# Mutating an antibody Fv against a red algal thiamine biosynthesis protein

The target is a thiamine biosynthesis protein from Rhodophyta, or possibly one domain of it. The site spans strands, a helix and nearby loops, mixing hydrophobic side chains with acidic ones.

Target sequence: MSIETNPITEKITVLVNGEPFICISGISLASLLNYLDFDFRHIVVEYNSEIIKRDKLSSVYIKQNDVVEIVTIVGGG

Starting Fv: VH: QVQLQESGPGLVKPSQTLSLTCSFSGFSLSDLLHRAGWIRQPSGKGLEWLAHINASDRKRYNPSLKSRLTISKDTSKNQVSLKITSVTAADTAVYFCARISVLRSKYDSWGQGTLVTVSS VL: DIQMTQSTSSLSASVGDRVTITCRASQSIGFYLNWYQQKPGKAVKLLIYWASNLQSGVPSRFSGSGSGTDYTLTISSLQQEDFATYFCQQSNVRPSTFGQGTKLEIK

This is the structural model for those sequences.
């Protein structure tokens, strides 16, 4: 536990709808979705193959190589 | 090939409303991982972000201009529009539409721009 | 809002020169810095994203570096088509903001 983090060691890669996204380690799924500016009322989030209810998004923390699938509830045109 | 084309009035009188339209091809406004936005550039000056809209109709505006801006989209026509109310000479600029990659936070495709002049 | 400053508004250079354009953020933005090329009457072109990643289709003579608050765009051997205005843009904090631009002119 003596190794301190630096900018490079804090970066993680997450797949979002099949595309790589680089972000800082230790953020919640809710924080990721807010950063990407998604409206939680209009999406369903699948995290590592499990649907995460809206009120639990802030309790899920993202790790290296996690898979996030975002699907709209209201279809677009 | 994603292509964007701005359409605007060219000339607008002070105090009137400026309306702009951007038509997209090769890209759907329903794509969750992209946004459409507007940027302007007054003559000899830098770029100023105005607004963007995503597939779920979430809208964001430049705070200094927010009270005068309205962005909207028509998914069936694959068009995005911007209105600026109560225009003055300070609103004279080249207006660009652009596509924003959400995951990369970058403006990956731009239109050629349309000049709008506010003059009596 | 994060202010992006390009201290040099105009820079003169010759074909073949190595050119460096700088950009400074008013607070740390990490690697969330993009570079764009603008020519009159043409669509703006993305060159570099996330400080150092070359956009597809952009010549390898372009490179970016920096972190924190200080960033550079480098053109290793200037070509005639590179005379343009270059803008930086931070994407760390909304609203995303642009530098004022650096016009690269033929000497």
């Amino acid at each position: 536990m003596s190794i301190e983090t630096n900018p490079i060691t804090e970066k993680i890669t997450v797949l979002v709808n099949g595309e790589p996204f680089i972000c800082i380690s230790g953020i919640s799924l809710a924080s990721l979705l807010n950063y990407l500016d998604f409206d939680f009322r209009h999406i369903v989030v699948e995290y590592n193959s499990e649907i995460i209810k809206r009120d639990k998004l802030s309790s899920v923390y993202i790790k290296q190589n996690d898979v996030v699938e975002i699907v709209t509830i209201v279809g677009g045109g | 090939q994603v292509q964007l084309q701005e359409s605007g009035p060219g000339l607008v009188k002070p105090s009137q409303t400026l309306s702009l339209t951007c038509s997209f091809s090769g890209f759907s406004l329903s794509d969750l991982l992209h946004r459409a936005g507007w940027i302007r550039q007054p003559s000899g000056k830098g770029l100023e972000w105005l607004a963007h809209i995503n597939a779920s109709d979430r809208k964001r505006y430049n705070p200094s201009l927010k009270s005068r801006l309205t962005i909207s989209k028509d998914t069936s026509k694959n068009q995005v529009s911007l209105k600026i109310t109560s225009v003055t000479a300070a609103d004279t600029a080249v207006y660009f539409c652009a596509r924003i990659s959400v995951l990369r936070s970058k403006y990956d495709s731009w239109g050629q721009g349309t000049l709008v002049t506010v003059s009596s | 809002d994060i202010q992006m400053t390009q201290s040099t508004s105009s820079l003169s250079a010759s074909v073949g020169d190595r050119v460096t354009i700088t950009c400074r953020a008013s607070q740390s933005i990490g690697f969330y810095l993009n570079w764009y090329q603008q020519k009159p009457g043409k669509a703006v072109k993305l060159l570099i994203y996330w400080a150092s990643n070359l956009q597809s289709g952009v010549p390898s003579r372009f490179s970016g570096s920096g972190s924190g608050t200080d960033y550079t765009l480098t053109i290793s051997s200037l070509q005639q088509e590179d005379f343009a205005t270059y803008f930086c843009q931070q994407s760390n904090v909304r609203p995303s903001t642009f530098g004022q631009g650096t016009k690269l002119e033929i000497k």

Every structure and effect here is a computational prediction, unconfirmed by experiment. Numbering runs sequentially along each chain. Binder residues carry VH or VL, and all others belong to the target. Each mutant is compared with the baseline, the best design so far.

## VH Leu32→Met and VH Arg60→Asn

This mutant is predicted to lose affinity. In the starting design, VH Leu32 in CDR-H1 rests against Phe38, Ile70, Val71 and Thr72, while VH Arg60 in CDR-H2 forms a salt bridge with Asp37. Methionine is more flexible and asparagine is uncharged, so either could hurt, but the mutant yields no reliable pose to inspect.

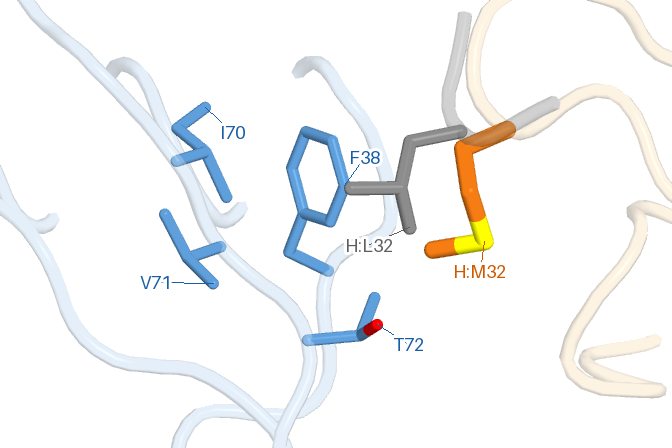
VH Leu32→Met, with the old side chain in gray, the new one in orange, and target Phe38, Ile70, Val71 and Thr72 in blue. Throughout, dashed lines are the polar contacts of just the one model drawn; the description keeps to bonds found in a majority of the models.

## VH His34→Arg and VL Tyr32→Arg

With these two arginines, predicted binding improves, and both enter the baseline. VH His34 has no stable partner, whereas VH Arg34 reaches Glu19 for a salt bridge. In CDR-L1, VL Tyr32 only grazes Ile22 and Tyr35, but VL Arg32 lies against Tyr35 and hydrogen bonds to it. VH Leu33 also picks up Glu19. Either long, charged side chain could account for the gain.

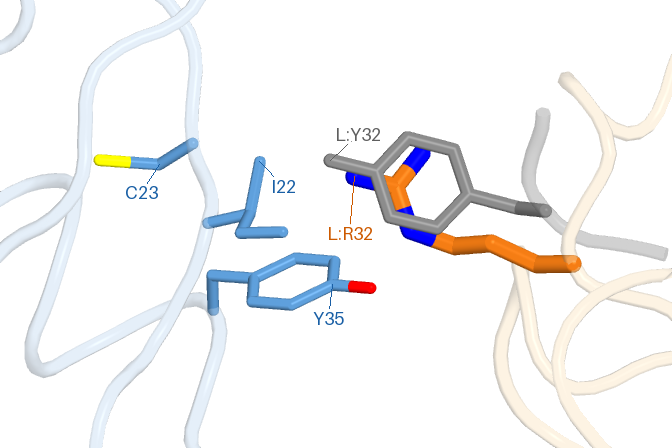
VL Tyr32→Arg beside target Ile22, Cys23 and Tyr35.

## VH Leu103→His and VH Arg104→Lys

The computed verdict on this CDR-H3 pair is an impaired binder. VH Leu103 spans Val16, Glu19, Phe21 and Leu36, and histidine retains only Phe21. Lysine loses the hydrogen bond from VH Arg104 to the Pro20 backbone. A polar ring probably suits this largely hydrophobic patch poorly, though the two effects cannot be separated.

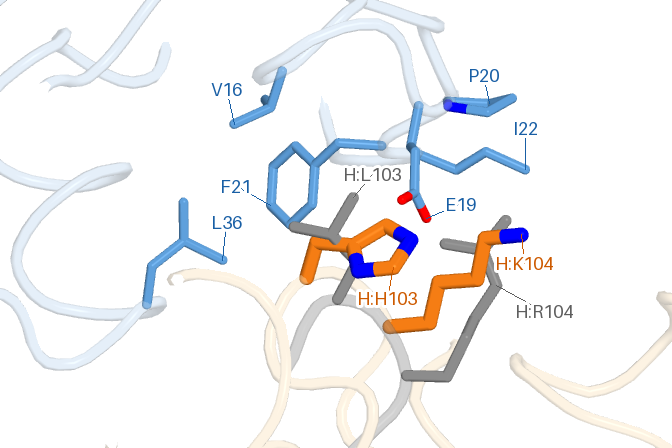
VH Leu103→His and VH Arg104→Lys with target Val16, Glu19, Pro20, Phe21 and Leu36.

## VH Val102→His

This one is a drop, with far worse predicted binding. VH Val102 in CDR-H3 makes an aliphatic contact with Leu36, and the histidine mutant cannot be placed with confidence. As a single mutation, it shows that this position matters, plausibly because a larger, polar ring fits badly here.

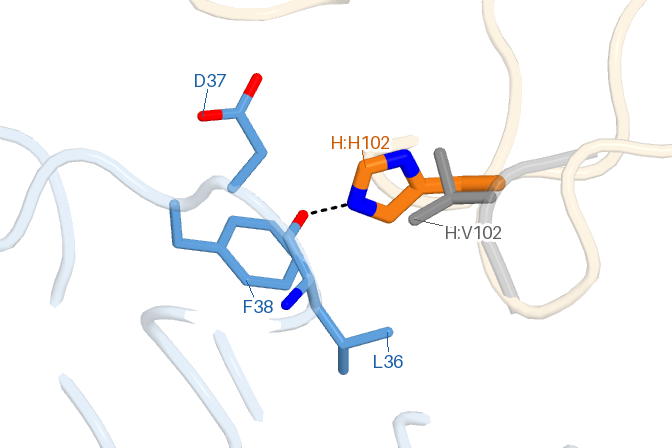
VH Val102→His near target Leu36, Asp37 and Phe38.

## VH Ser56→Asp and VH Val102→Leu

Predicted affinity goes down. VH Ser56 in CDR-H2 sits against His42, which aspartate hardly reaches, while VH Leu102 keeps the Leu36 contact. An added negative charge near an acidic target loop may be unwelcome, or leucine may be too large.

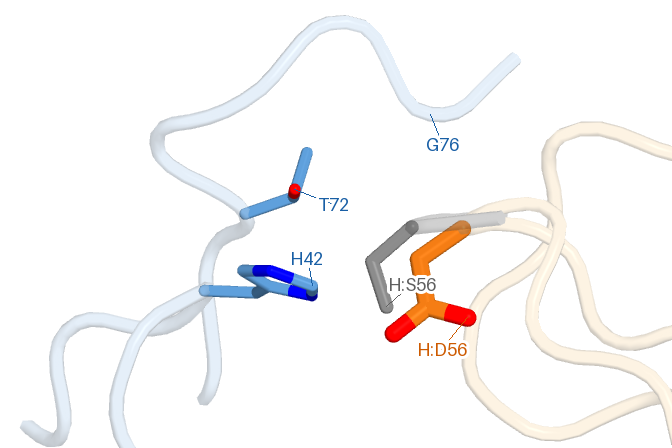
VH Ser56→Asp with target His42, Thr72 and Gly76.

## VH Ser101→Ile

This mutant is expected to gain affinity and becomes the baseline. Neither side chain contacts the target consistently, and VH Leu33 even loses Asn17, so the contacts don't explain the result. A β-branched residue might help hold CDR-H3 in shape.

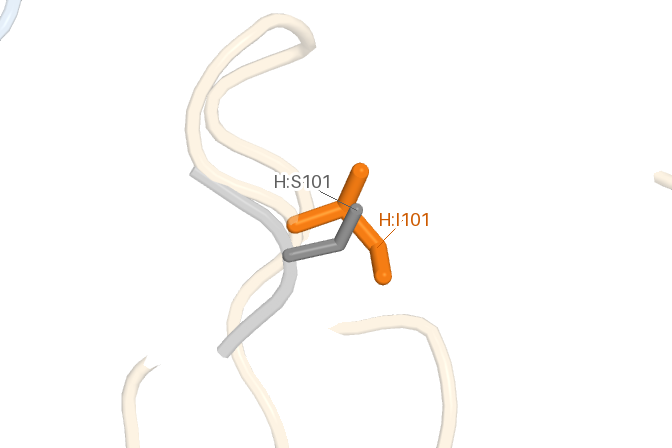
VH Ser101→Ile, with no target residue close enough to draw.

## VH Leu33→Ile and VH Arg58→Trp

Here modelled binding suffers badly. VH Leu33 presses against Val16 and Glu19, whereas isoleucine merely brushes Val16 and Asn17. VH Arg58 in CDR-H2 forms salt bridges with Asp37 and Asp39, which tryptophan trades for contact with Phe38 and Ile43. The new hydrophobic contact apparently cannot cover the combined losses.

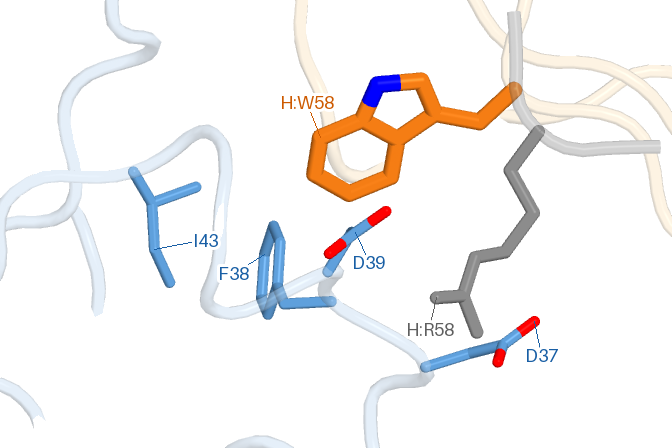
VH Arg58→Trp among target Asp37, Phe38, Asp39 and Ile43.

## VH Leu33→His and VH Ala55→Thr

The prediction is a severely impaired binder. VH His33 keeps Glu19 but lets go of Val16, and VH position 55 has no lasting contact either way. The pose shifts: VH Arg34 loses its Glu19 salt bridge and VH Leu32 leaves Ile70, although VH Arg35 gains a bridge to Asp37. This again hints that leucine suits Val16, but neither test isolates it.

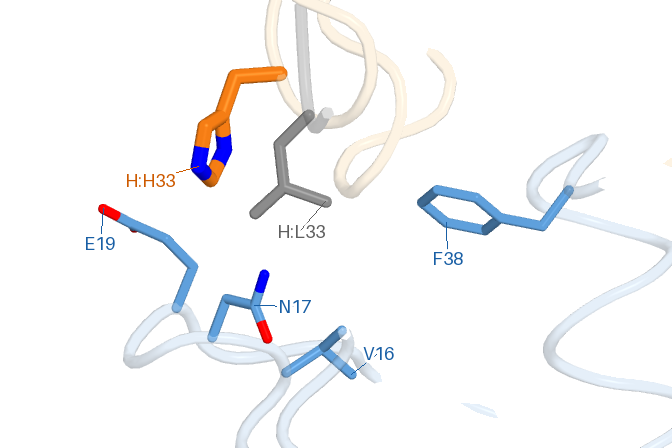
VH Leu33→His near target Val16, Asn17, Glu19 and Phe38.

## VH Ser56→Gln and VL Asn53→Arg

This pair is a keeper, predicted to bind better, and both mutations carry forward. Neither original residue engages the target steadily in the current baseline. VH Gln56 lies against Asp39 and hydrogen bonds to its backbone, while VL Arg53 in CDR-L2 just skims Ile22. VH Asn54 gains a bond to the Asp37 backbone, though VH Arg58 loses its Asp39 salt bridge and VH Arg104 its Pro20 bond. Glutamine's neutral reach is an attractive explanation, but the arginine may contribute.

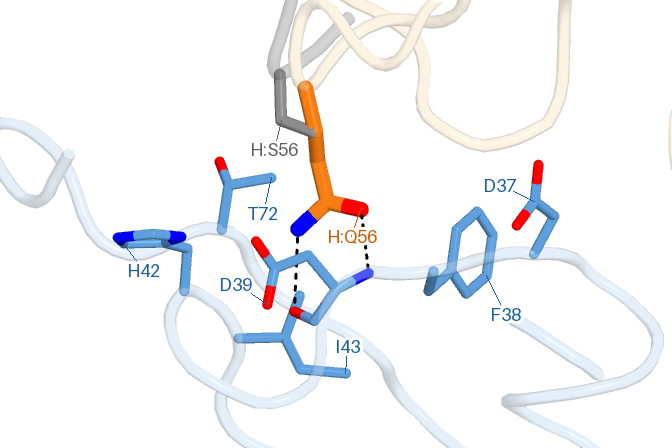
VH Ser56→Gln with target Asp37, Phe38, Asp39 and His42.

## VH Leu103→Trp and VL Arg32→Met

Computed affinity falls sharply, and no dependable pose emerges. In the baseline, VH Leu103 covers the patch around Phe21, and VL Arg32 hydrogen bonds to Tyr35 and the Ile22 backbone. Tryptophan may crowd the patch, and methionine cannot donate those bonds.

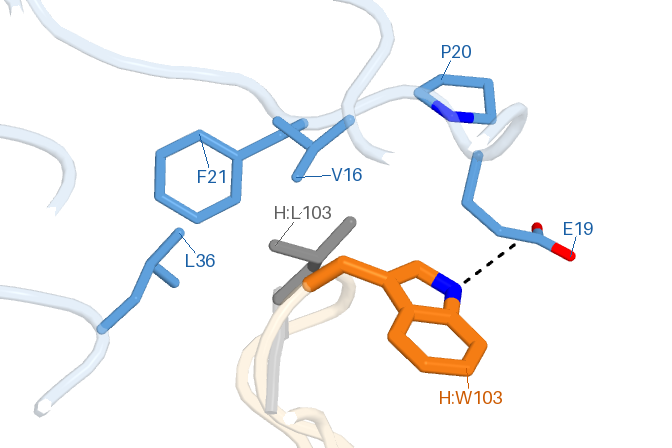
VH Leu103→Trp beside target Val16, Glu19, Phe21 and Leu36.

## VH Leu32→Tyr and VL Arg32→Gly

This mutant is predicted to lose a great deal of affinity. Tyrosine puts a bulky ring where VH Leu32 meets Phe38 and Ile70, and glycine removes the VL side chain that holds Ile22 and Tyr35. The resulting pose is too uncertain to show what either does.

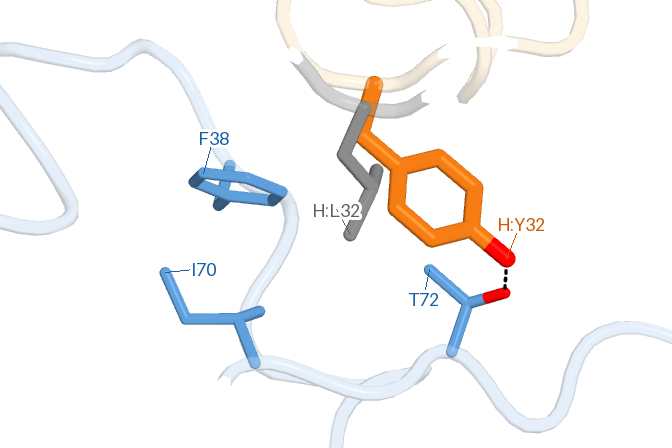
VH Leu32→Tyr with target Phe38, Ile70 and Thr72.

## VH Leu103→Tyr and VL Asn92→Ile

Predicted binding suffers heavily, again without a trustworthy pose. VL Asn92 in CDR-L3 has only a glancing contact with Tyr35, so suspicion falls on replacing the well-packed VH Leu103. Histidine, tryptophan and tyrosine there all accompany losses, though always alongside another mutation.

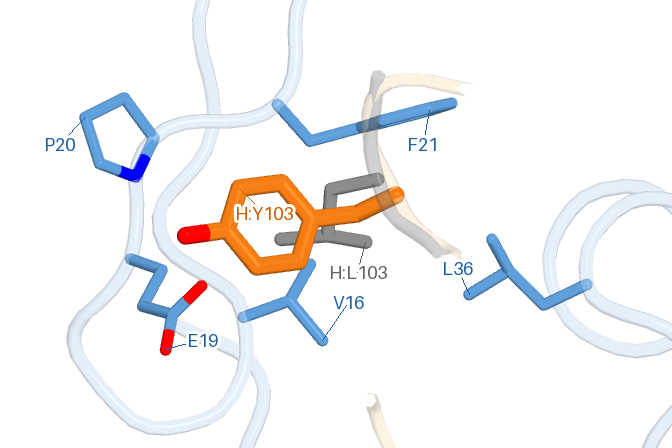
VH Leu103→Tyr laid onto the earlier design's pose, with target Val16, Glu19, Phe21 and Leu36.

## VH Arg35→Gln and VH Arg104→Met

The modelled verdict is a roughly equivalent binder, so the baseline stands. VH Arg35 in CDR-H1 hydrogen bonds to the Leu36 backbone, while glutamine keeps only a faint contact. VH position 104 stays at the fringe of Pro20. Neither arginine looks essential in this setting.

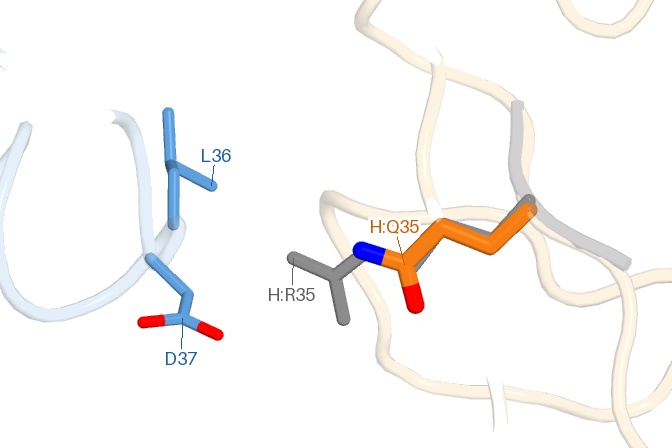
VH Arg35→Gln near target Leu36 and Asp37.

## VH Arg35→Gln and VH Arg58→Tyr

This pair is dropped, as it is expected to bind worse. VH Gln35 swaps the Leu36 backbone bond for a hydrogen bond to Asp37. VH Tyr58 still leans on Asp37 but cannot form the salt bridge, and new bonds elsewhere to Pro20 and Tyr35 do not compensate. Since the previous mutant tolerates VH Gln35, the tyrosine is the likelier cause.

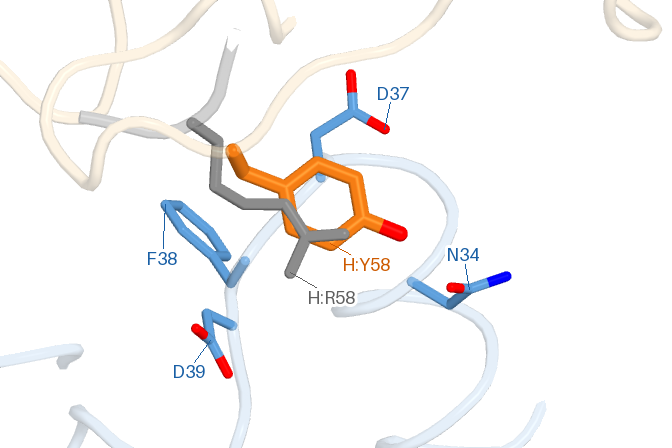
VH Arg58→Tyr with target Asn34, Asp37, Phe38 and Asp39.

## VH Arg104→Gln and VH Ser105→Gly

Predicted affinity goes up, and both mutations join the baseline. VH position 104 remains marginal at Pro20, and glycine gives up serine's light touch on Tyr35. The gains appear elsewhere: VL Arg32 and VL Trp50 settle against Phe21, and VH Arg58 bonds to the Asp37 backbone, although VL Arg32 loses its Tyr35 hydrogen bond. A trimmer CDR-H3 may let neighbouring loops seat better.

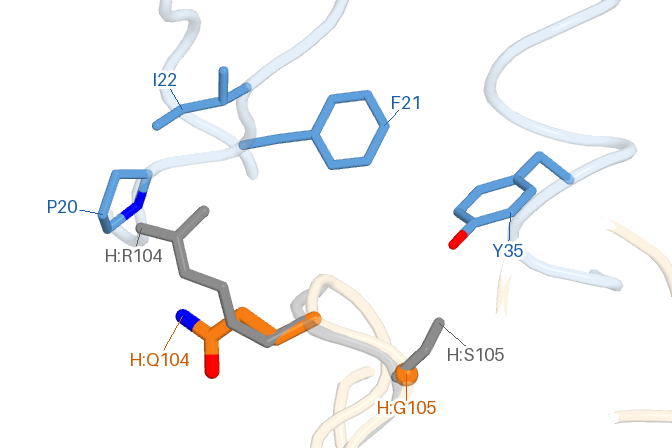
VH Arg104→Gln and VH Ser105→Gly beside target Pro20, Phe21, Ile22 and Tyr35.

## VH Val102→Tyr and VL Arg32→Lys

This mutant is expected to lose much of its affinity. VH Tyr102 retains the Leu36 contact, but VL Lys32 only skirts Phe21, Ile22 and Tyr35, without arginine's bond to the Ile22 backbone. VL Arg94 also loses its Asp37 salt bridge. Charge alone may not replace arginine's flat guanidinium group, and the tyrosine may push the surfaces apart.

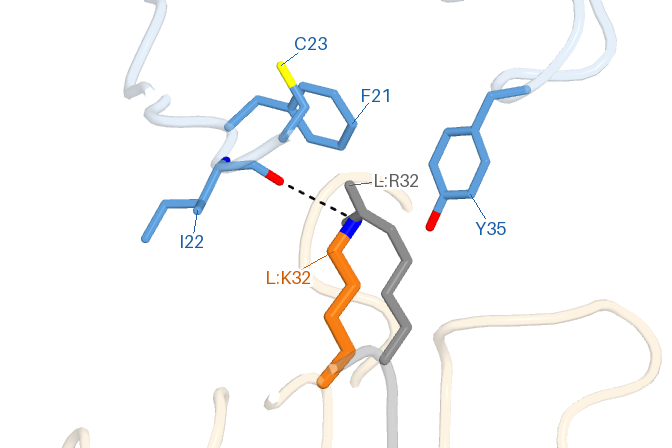
VL Arg32→Lys with target Phe21, Ile22, Cys23 and Tyr35.

## VH Leu32→Asn and VH Arg58→Leu

Predicted binding is essentially unaffected, and the baseline stays. VH Asn32 keeps Phe38 and replaces leucine's other packing with hydrogen bonds to Thr72 and the Ile70 backbone. VH Leu58 gives up the salt bridge and backbone bond to Asp37, while VH Gln56 shifts its packing from Asp39 to His42 and Thr72. Gains and losses may cancel.

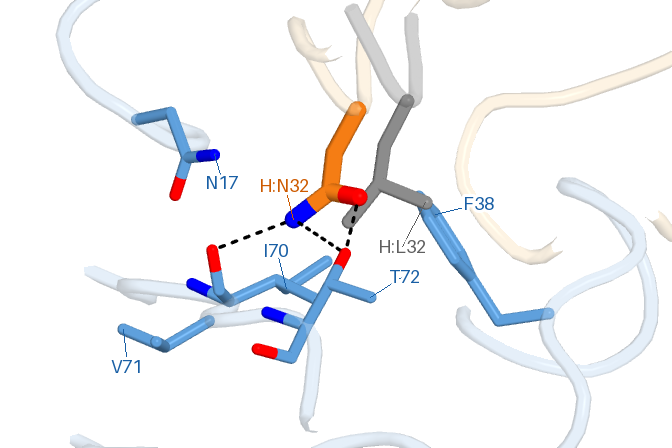
VH Leu32→Asn among target Asn17, Phe38, Ile70 and Thr72.

## The resulting design

The best design carries VH His34→Arg, VH Ser56→Gln, VH Ser101→Ile, VH Arg104→Gln, VH Ser105→Gly, VL Tyr32→Arg and VL Asn53→Arg. It is predicted to bind far better than the start, with a confidently modelled interface.

Final Fv: VH: QVQLQESGPGLVKPSQTLSLTCSFSGFSLSDLLRRAGWIRQPSGKGLEWLAHINAQDRKRYNPSLKSRLTISKDTSKNQVSLKITSVTAADTAVYFCARIIVLQGKYDSWGQGTLVTVSS VL: DIQMTQSTSSLSASVGDRVTITCRASQSIGFRLNWYQQKPGKAVKLLIYWASRLQSGVPSRFSGSGSGTDYTLTISSLQQEDFATYFCQQSNVRPSTFGQGTKLEIK

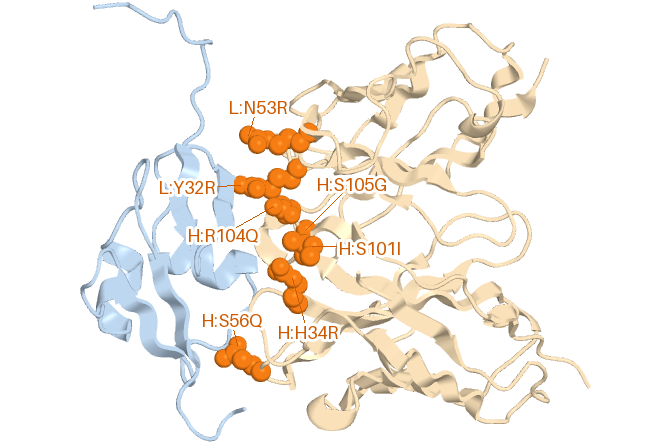
The final complex, with the target in pale blue, the binder in pale orange and side chains that differ from the start as orange spheres.

## What this target wants

The predictions favor an aliphatic centre: VH Leu33, VH Val102 and VH Leu103 together cover Val16, Phe21 and Leu36. Beside them, VH position 32 meets Phe38, Ile70 and Thr72 with leucine, or with asparagine in one paired mutant.

Around that centre, they favor arginines facing acids, with VH Arg34 at Glu19 and VH Arg58, VH Arg60 and VL Arg94 at Asp37. Neutral VH Asn54 and VH Gln56 bond to the acidic loop's backbone, while VL Arg32, supported by VL Phe31 and VL Trp50, covers the Phe21, Ile22 and Tyr35 surface. Residues with little direct contact matter too, as VH Ile101 and the VH Gln104/Gly105 pair show.

The predictions argue against rings at VH positions 33, 58, 102 and 103, and against replacing VL Arg32. Even conservative swaps in the aliphatic centre accompany losses. Of these warnings, only VH Val102→His rests on a single mutation, so treat the others as likely preferences.